The target is a bacterial addiction module toxin of the HicA family.

Target sequence: MTAKELRHILKAKGCVEVRQNGSHLMVRCGNCPTVIPVHAGEDIGPGLLRKIERQLEPCLGKGWLK

Starting antibody Fv, numbered sequentially along each chain: VH: QVQLVQSGAEVKKPGASVKVSCKASGYTFTDHTIHWVRQAPGQGLEWMGYIMIKVGLAKYHQNFKDRVTMTRDTSISTAYMELSRLRSDDTAVYYCARASGDDDDSYALNYWGQGTTVTVSS VL: DIVMSQSPSSLSASVGDRVTITCKSSRSLSLPGMDVNFLAWYQQKPGKSPKLLIYWASNRASGVPDRFSGSGSGTDFTLTISSLQPEDFATYYCQQDLYSTTFGQGTKLEIK

Co-folded model of the target and the binder:
């Protein structure tokens, strides 16, 4: 999954992009924060994707990305 | 008990395609991703991609993007990997693996199929 | 892709020895806001599928003996086997899954 695809999913779920520090985009869904690497041309690894899913579960619901 | 059972060995000629199956049991198939990893004789592990089973979205490593297709059939809890335009250097054991999602924090590949040997020779 | 370099490529050791295997990534496997390193270790015996040993650099997978431990952060990681058993002779792989997924080339541990 690319950062562009994930950002699209999160925007559709009402999340806001807070700020970008270099190649790291800060995102918040309600009170749940996460970080998305936005380095050009790179896919988000499955380990990172799982960690992001877990960080946002309190606000987006269990299994929101599956 | 989580189990991944793969289809049997295949012998193919260069230019053909191969489709390997991975039948899952012991868990809710749609709740987890399936990864495909191959290993050429005497070589290390090479990640090929994964499929998100619920939505059917697959992501491939750049080296395979033009030749690999990963699909699934949820009615029989089976994932598939098809590799086209086979070359002799595609000779390998092909594994399916499930990420360990049951612990909610794990991303590692904790469950592996037995492997499928694909031999490409003229 | 992130390059994962293991050292040594092979080694010989005796039952009861302490063994250390290193893994070095070409980029950091941690991110701000994430309190883990995206690094796993696998064991593979000849003719068998890989087996997960360690996830997040230092967490032992279920059923893995206490003699296996992982350490390190950022780009430098270590797998330690504190007292080798006969069943530990195998090939060991590190793996990152922060950016795509990449395995190290493997370290073959042989009986002396």

All structures and binding outcomes described here are computed predictions, and none has been measured.

The first candidate combines heavy-chain p.Asp104Arg with light-chain p.Ser100His, and predicted affinity falls. In the starting design, heavy-chain Asp104 makes a backbone hydrogen bond to target Arg50, while light-chain Ser100 brushes the target from Asp43 to Pro46. The variant has no reliable bound structure. An arginine near Arg50 could be repelled, or the histidine could be too bulky, but neither cause is established. The starting design remains the current lead.

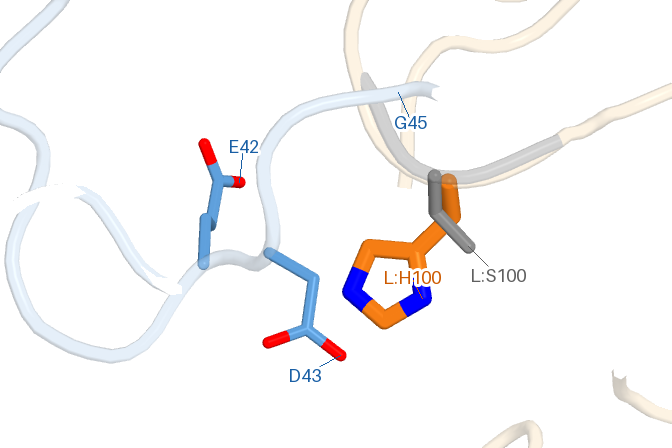
Light-chain p.Ser100His near target Glu42, Asp43 and Gly45, with the old side chain in gray, the new one in orange and target residues in blue. In every panel, a dashed line is a polar contact in that particular model; the text goes by what most predictions agree on, which may be fewer bonds.

Heavy-chain p.Asp104Trp with light-chain p.Ser100Ile also ranks lower than the current lead. Hydrophobic side chains now occupy the same positions, near target Arg50 and the loop before target Pro46, and again the complex cannot be placed with confidence. Both candidates enlarge both residues and remove a negative charge, so crowding or the lost acid could explain both results.

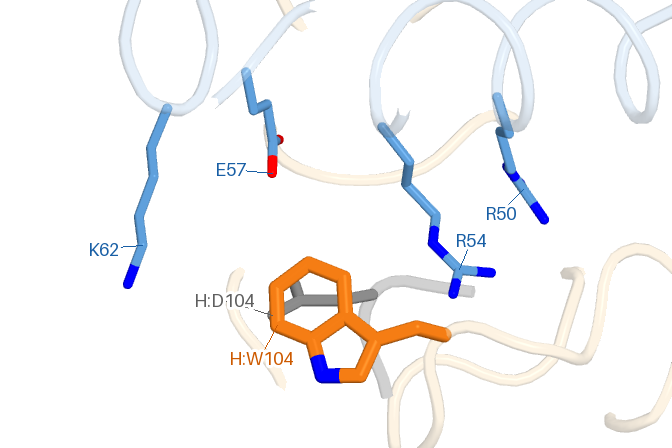
Heavy-chain p.Asp104Trp with target Arg50, Arg54, Glu57 and Lys62.

With heavy-chain p.Ser106Tyr and light-chain p.Met34Ser, predicted affinity is essentially unchanged. Light-chain Met34 rests against target Val35, Leu48, Lys51 and Gln55, whereas serine only grazes Lys51, and neighbouring Gly33 loses its backbone hydrogen bond to Gln55. The heavy-chain tyrosine gives up serine's faint contact with target Arg50. The methionine's packing appears dispensable in this pairing, unless the tyrosine compensates indirectly. Neither edit is kept.

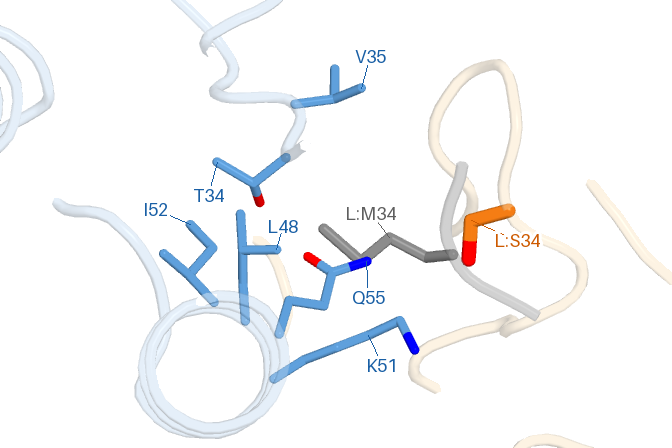
Light-chain p.Met34Ser with target Val35, Leu48, Lys51 and Gln55.

Pairing light-chain p.Met34Ser with light-chain p.Phe38Ser gives a candidate that is predicted to bind more weakly. Light-chain Phe38 normally covers Gly47, Leu48 and Lys51 on the target helix, and the variant's contacts are too uncertain to read. Since p.Met34Ser is tolerated in the previous pairing, suspicion falls on losing the aromatic ring, or on stripping both hydrophobic side chains from the same patch.

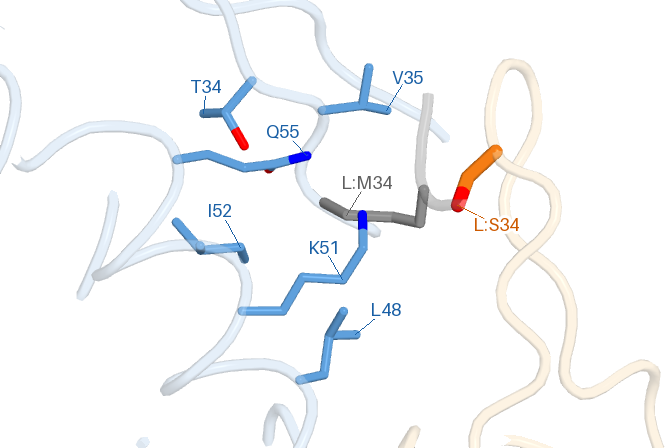
Light-chain p.Met34Ser beside target Thr34, Val35, Leu48, Lys51, Ile52 and Gln55.

Heavy-chain p.Lys54Arg and p.Asp105Ile together rank about level with the current lead. The arginine lies against target Lys66, just as the lysine does. Isoleucine gives up the salt bridge between heavy-chain Asp105 and target Arg54, leaving only a glancing contact. That bridge may be worth little, as is common for charge pairs that compete with water. Neither edit is carried forward.

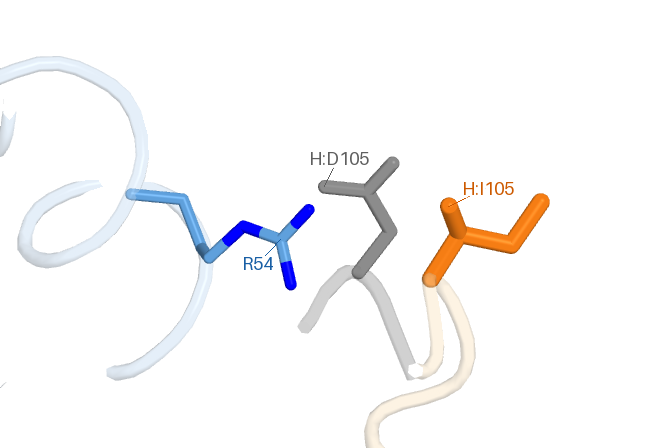
Heavy-chain p.Asp105Ile next to target Arg54.

For heavy-chain p.Lys59Ile with light-chain p.Phe38Tyr, predicted affinity falls sharply. Heavy-chain Lys59 lies along target Met1 and forms a salt bridge with target Glu5, which isoleucine cannot do. The tyrosine adds a polar hydroxyl to the ring facing target Gly47, Leu48 and Lys51. No dependable pose emerges, and either edit could contribute to the drop.

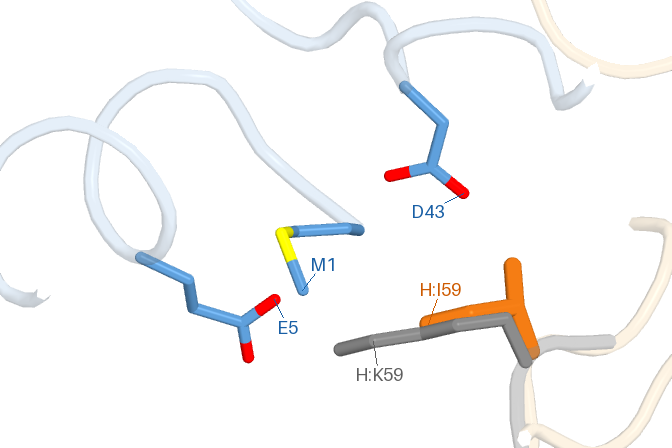
Heavy-chain p.Lys59Ile, laid onto the earlier design's pose, with target Met1, Glu5 and Asp43.

Light-chain p.Thr101Val comes alone, and predicted affinity rises. Threonine hardly reaches target Pro46, while valine packs against its ring. These side chains have nearly the same shape, with a methyl replacing a hydroxyl, so the gain probably comes from giving the nonpolar proline a nonpolar neighbour without needing more room. This candidate becomes the current lead.

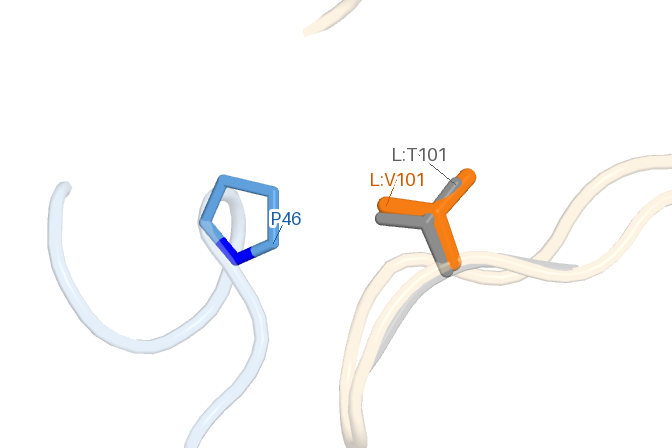
Light-chain p.Thr101Val beside target Pro46.

On its own, light-chain p.Phe38Tyr ranks lower than the current lead. The ring still meets target Gly47, Leu48 and Lys51, but nearby light-chain Met34 trades its contact with Leu48 for one with target Val35. The added hydroxyl may disturb the packing around Leu48. Together with the serine variant, this suggests a preference for a large, wholly nonpolar side chain here.

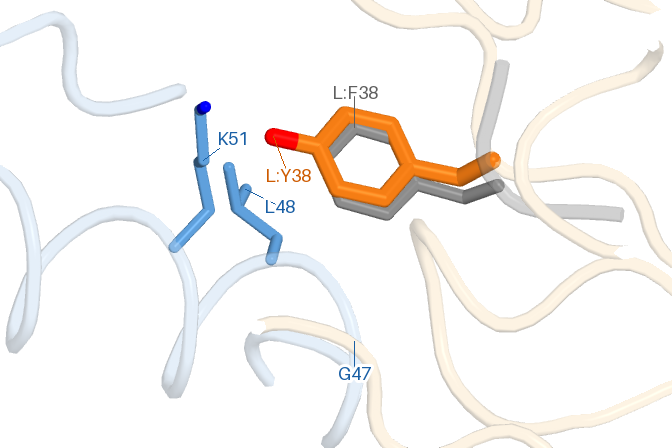
Light-chain p.Phe38Tyr with target Gly47, Leu48 and Lys51.

The candidate carrying heavy-chain p.Gly101Tyr and light-chain p.Leu31Phe is predicted to bind more tightly. Phenylalanine keeps leucine's contacts with target His24, Pro37 and Leu48 and extends to Val35 and Ile36 on a target strand. The heavy-chain tyrosine has no persistent target contact in this model and loses glycine's backbone hydrogen bond to target Arg50. Light-chain Tyr99 also loses touch with target His39. Broader coverage by the phenylalanine is the likelier explanation, though the edits are not tested separately. Both join the current lead.

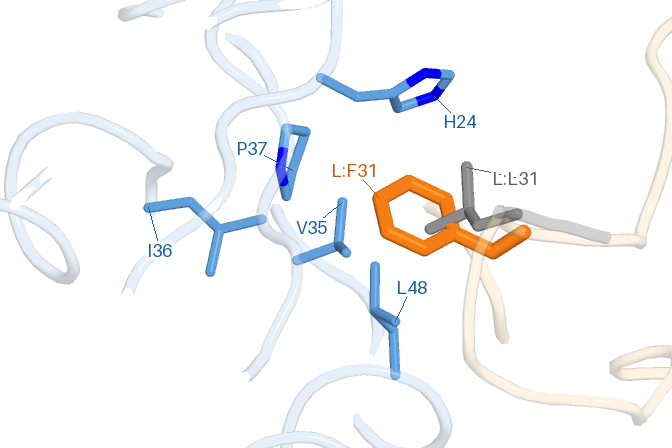
Light-chain p.Leu31Phe with target His24, Val35, Ile36, Pro37 and Leu48.

When heavy-chain p.Met52Glu accompanies light-chain p.Leu98Asn, predicted affinity decreases steeply. In the current lead, heavy-chain Met52 leans on target Lys66, and light-chain Leu98 contacts target Leu48 while its backbone bonds to that of target Gly45. The variant yields no trustworthy structure. Glutamate might seem a natural partner for lysine, but both edits replace hydrophobic surface with polar groups, which can be costly to bury.

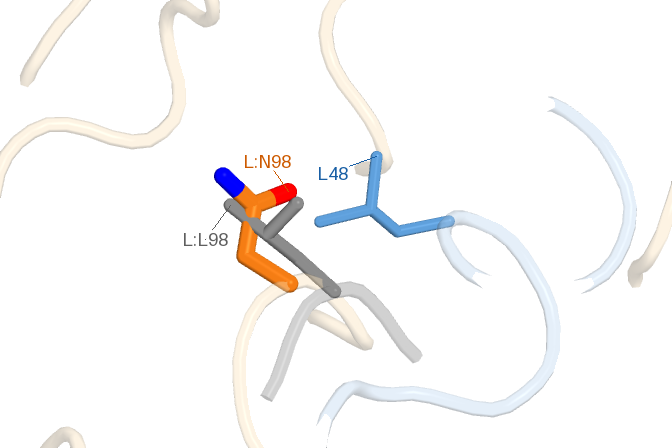
Light-chain p.Leu98Asn next to target Leu48.

Heavy-chain p.Asp103Asn with light-chain p.Met34Val ranks far lower. Valine retains methionine's contact with target Lys51 but misses Leu48 and Gln55, and asparagine loses aspartate's slight contact with target Arg54. Elsewhere, heavy-chain Tyr107 gains contact with target Gly47, while heavy-chain Met52 leaves target Lys66. Because serine is tolerated at light-chain position 34 in an earlier pairing, a shorter side chain is not a sufficient explanation. Valine's branching or the missing charge may matter, but the contacts do not account for so large a drop.

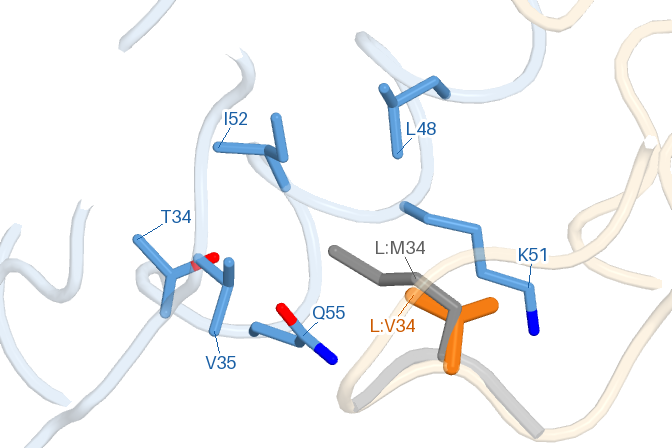
Light-chain p.Met34Val with target Val35, Leu48, Lys51 and Gln55.

With heavy-chain p.Thr33Asp and light-chain p.Gly33His, predicted affinity increases. The heavy-chain threonine has no lasting target contact, whereas aspartate forms a salt bridge with target Lys66. The light-chain histidine keeps glycine's backbone hydrogen bond to target Gln55 and adds packing against target Val35. Other heavy-chain residues engage too: Lys54 meets target Lys66, Asp103 makes a backbone hydrogen bond to target Arg54, and Asp105 reaches target Lys51. Charge pairing and extra strand coverage may both help, and both edits pass into the current lead.

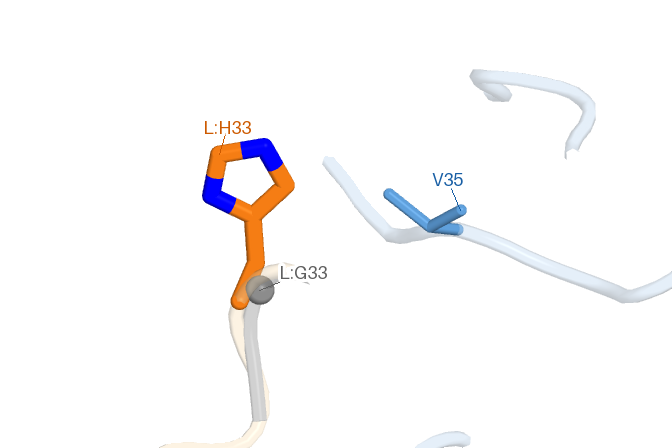
Light-chain p.Gly33His beside target Val35.

A candidate with heavy-chain p.Tyr107Phe and light-chain p.Leu98Asp is predicted to bind much more weakly. Its binding geometry is unresolved. Heavy-chain Tyr107 normally lies over target Pro46, Gly47 and Arg50, and phenylalanine removes only its hydroxyl. Aspartate is the more drastic change, putting a charge where leucine meets target Leu48. Both candidates with a polar residue at light-chain position 98 fare very poorly, which points to a need for hydrophobic character, although neither isolates that edit.

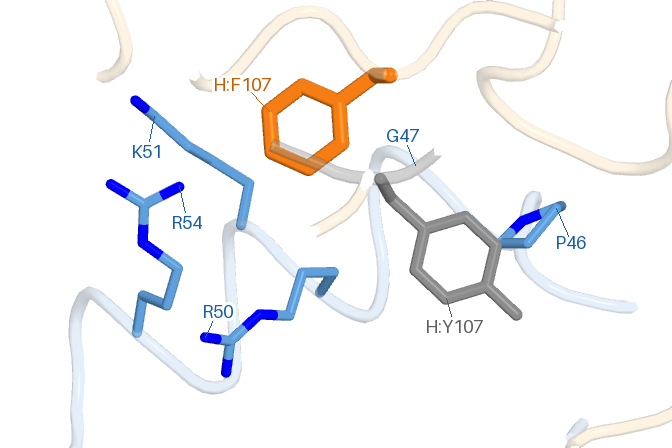
Heavy-chain p.Tyr107Phe with target Pro46, Gly47, Arg50, Lys51 and Arg54.

Light-chain p.Asp97Pro and p.Tyr99Asn arrive together, and predicted affinity falls a long way. Light-chain Asp97 sits against target Pro46 and Gly47, with a backbone-to-backbone hydrogen bond to Gly47, while light-chain Tyr99 covers target Pro37 and Glu42. The new contacts cannot be assigned reliably. Proline may bend the loop away from its bonding geometry, and asparagine offers much less packing surface than tyrosine.

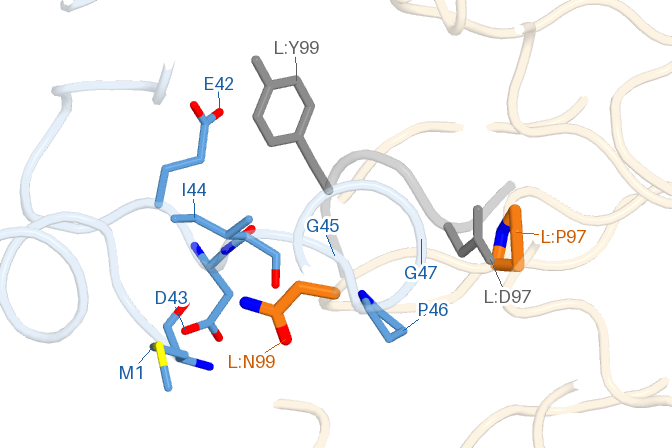
Light-chain p.Asp97Pro and p.Tyr99Asn, laid onto the earlier design's pose, with target Met1 and Glu42 through Gly47.

The combination of light-chain p.Arg27Leu and p.Asp97Leu ranks lower. Removing the arginine eliminates a salt bridge with target Glu42. Leucine at position 97 preserves the backbone bond to target Gly47 but loses aspartate's packing there and at Pro46. Light-chain Met34 also loses a backbone hydrogen bond to target Lys51. New contacts from heavy-chain Met52 to target Leu65 and from light-chain Trp56 to target Gly47 apparently fail to offset these losses.

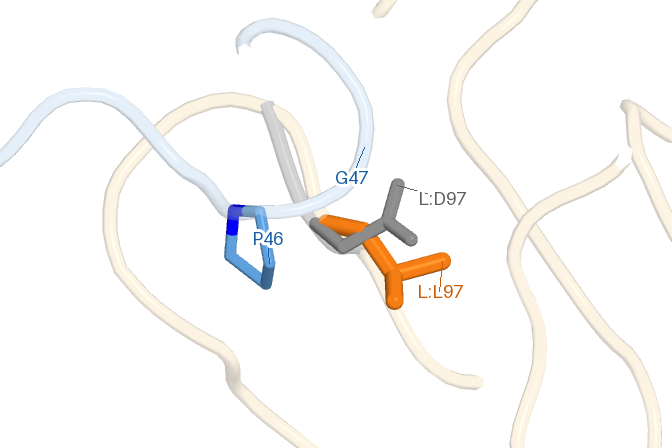
Light-chain p.Asp97Leu beside target Pro46 and Gly47.

After heavy-chain p.Lys54Glu and p.Tyr101Ser, predicted affinity decreases. In the current lead, heavy-chain Tyr101 now nestles against target Arg50, Glu53 and Lys66 and hydrogen bonds to Glu53. Serine offers only a backbone bond to Arg50. The glutamate, despite its complementary charge, makes less contact with target Lys66 than the lysine it replaces. Heavy-chain Asp105 shifts its salt bridge from target Lys51 to Arg54, and heavy-chain Asp103 loses its bond to that arginine. The tyrosine may therefore contribute more than its first model suggests.

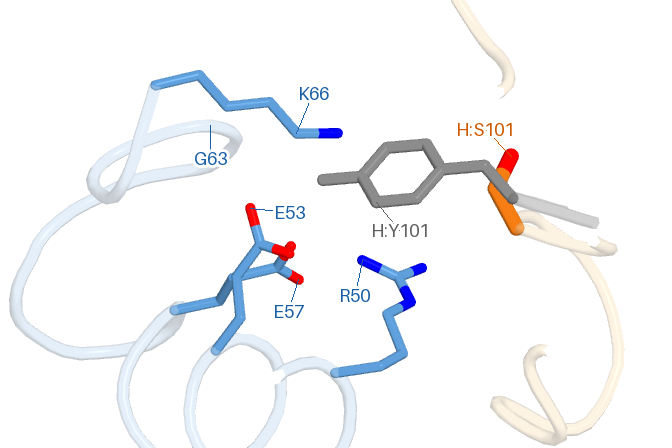
Heavy-chain p.Tyr101Ser with target Arg50, Glu53, Glu57, Gly63 and Lys66.

A candidate with only light-chain p.Val36Tyr is predicted to bind more weakly. Either side chain contacts target Lys51, but with tyrosine present, that lysine loses its backbone hydrogen bond from light-chain Met34 and its packing with light-chain Trp56. Heavy-chain Lys54 also parts from target Lys66. The larger ring seems to displace useful neighbours without finding a new partner.

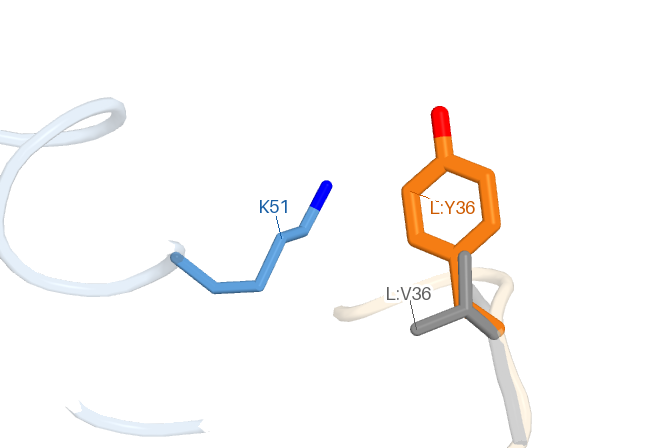
Light-chain p.Val36Tyr next to target Lys51.

Heavy-chain p.Tyr50Trp with heavy-chain p.Lys59Val ranks lower than the current lead. Tryptophan keeps tyrosine's contact with target Pro46 and spreads to Leu49 and Arg50. Valine, however, loses the salt bridge to target Glu5 and only skims Met1 and Asp43. Heavy-chain Asp33 switches its salt bridge from target Lys66 to Arg50, and heavy-chain Asp105 lets go of target Lys51. The disrupted charge pairs plausibly outweigh the added packing, consistent with the earlier candidate lacking heavy-chain Lys59.

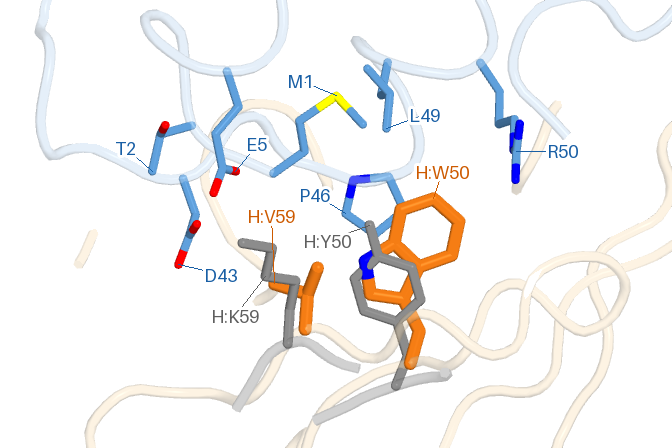
Heavy-chain p.Tyr50Trp and p.Lys59Val with target Met1, Glu5, Asp43, Pro46, Leu49 and Arg50.

The best design of the series carries heavy-chain p.Thr33Asp and p.Gly101Tyr along with light-chain p.Leu31Phe, p.Gly33His and p.Thr101Val. It ranks far higher than the starting design, and its interface is predicted with confidence.

Its sequence: VH: QVQLVQSGAEVKKPGASVKVSCKASGYTFTDHDIHWVRQAPGQGLEWMGYIMIKVGLAKYHQNFKDRVTMTRDTSISTAYMELSRLRSDDTAVYYCARASYDDDDSYALNYWGQGTTVTVSS VL: DIVMSQSPSSLSASVGDRVTITCKSSRSLSFPHMDVNFLAWYQQKPGKSPKLLIYWASNRASGVPDRFSGSGSGTDFTLTISSLQPEDFATYYCQQDLYSVTFGQGTKLEIK

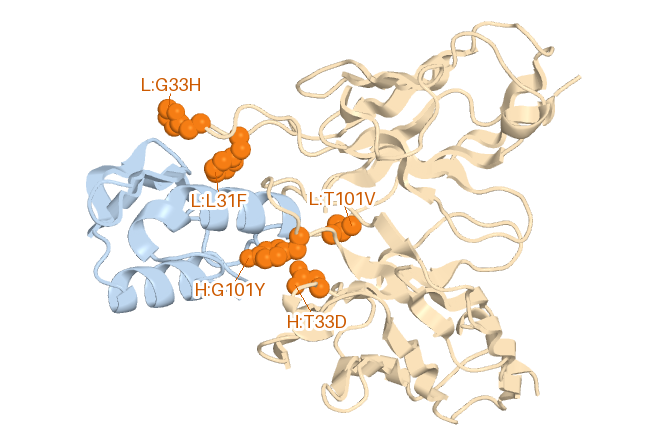
The whole final complex, with the target in pale blue, the binder in pale orange and side chains that differ from the start as orange spheres.

Against this target, the predictions favor close, largely nonpolar packing around the start of its helix at Pro46, Gly47 and Leu48. Light-chain Val101, Phe38 and Leu98 and heavy-chain Tyr107 provide it, with single edits supporting the valine and phenylalanine most directly. Light-chain Asp97, Leu98 and Ser100 add backbone hydrogen bonds to target Gly47, Gly45 and Asp43. Over the target strands at His24 and Val35 to Pro37, the favored side chains are flat rings: light-chain Phe31, His33 and Tyr99.

Around that core, the predictions favor matched charges: heavy-chain Asp33 with target Lys66, heavy-chain Lys59 with target Glu5, and light-chain Arg27 with target Glu42. Heavy-chain Tyr101 supplies both a ring and a hydrogen bond near target Glu53. These preferences come from paired edits and are less certain. Light-chain Met34 and heavy-chain Asp105 each tolerate a replacement in the starting design, so a visible contact is not always an essential one.

The predictions argue against polar side chains at light-chain positions 38, 98 and 101, a bulky ring at light-chain position 36, and, more tentatively, proline at light-chain position 97 or enlarging heavy-chain Asp104 and light-chain Ser100 together. Added bulk tends to be favored where it reaches fresh target surface while leaving the surrounding salt bridges intact.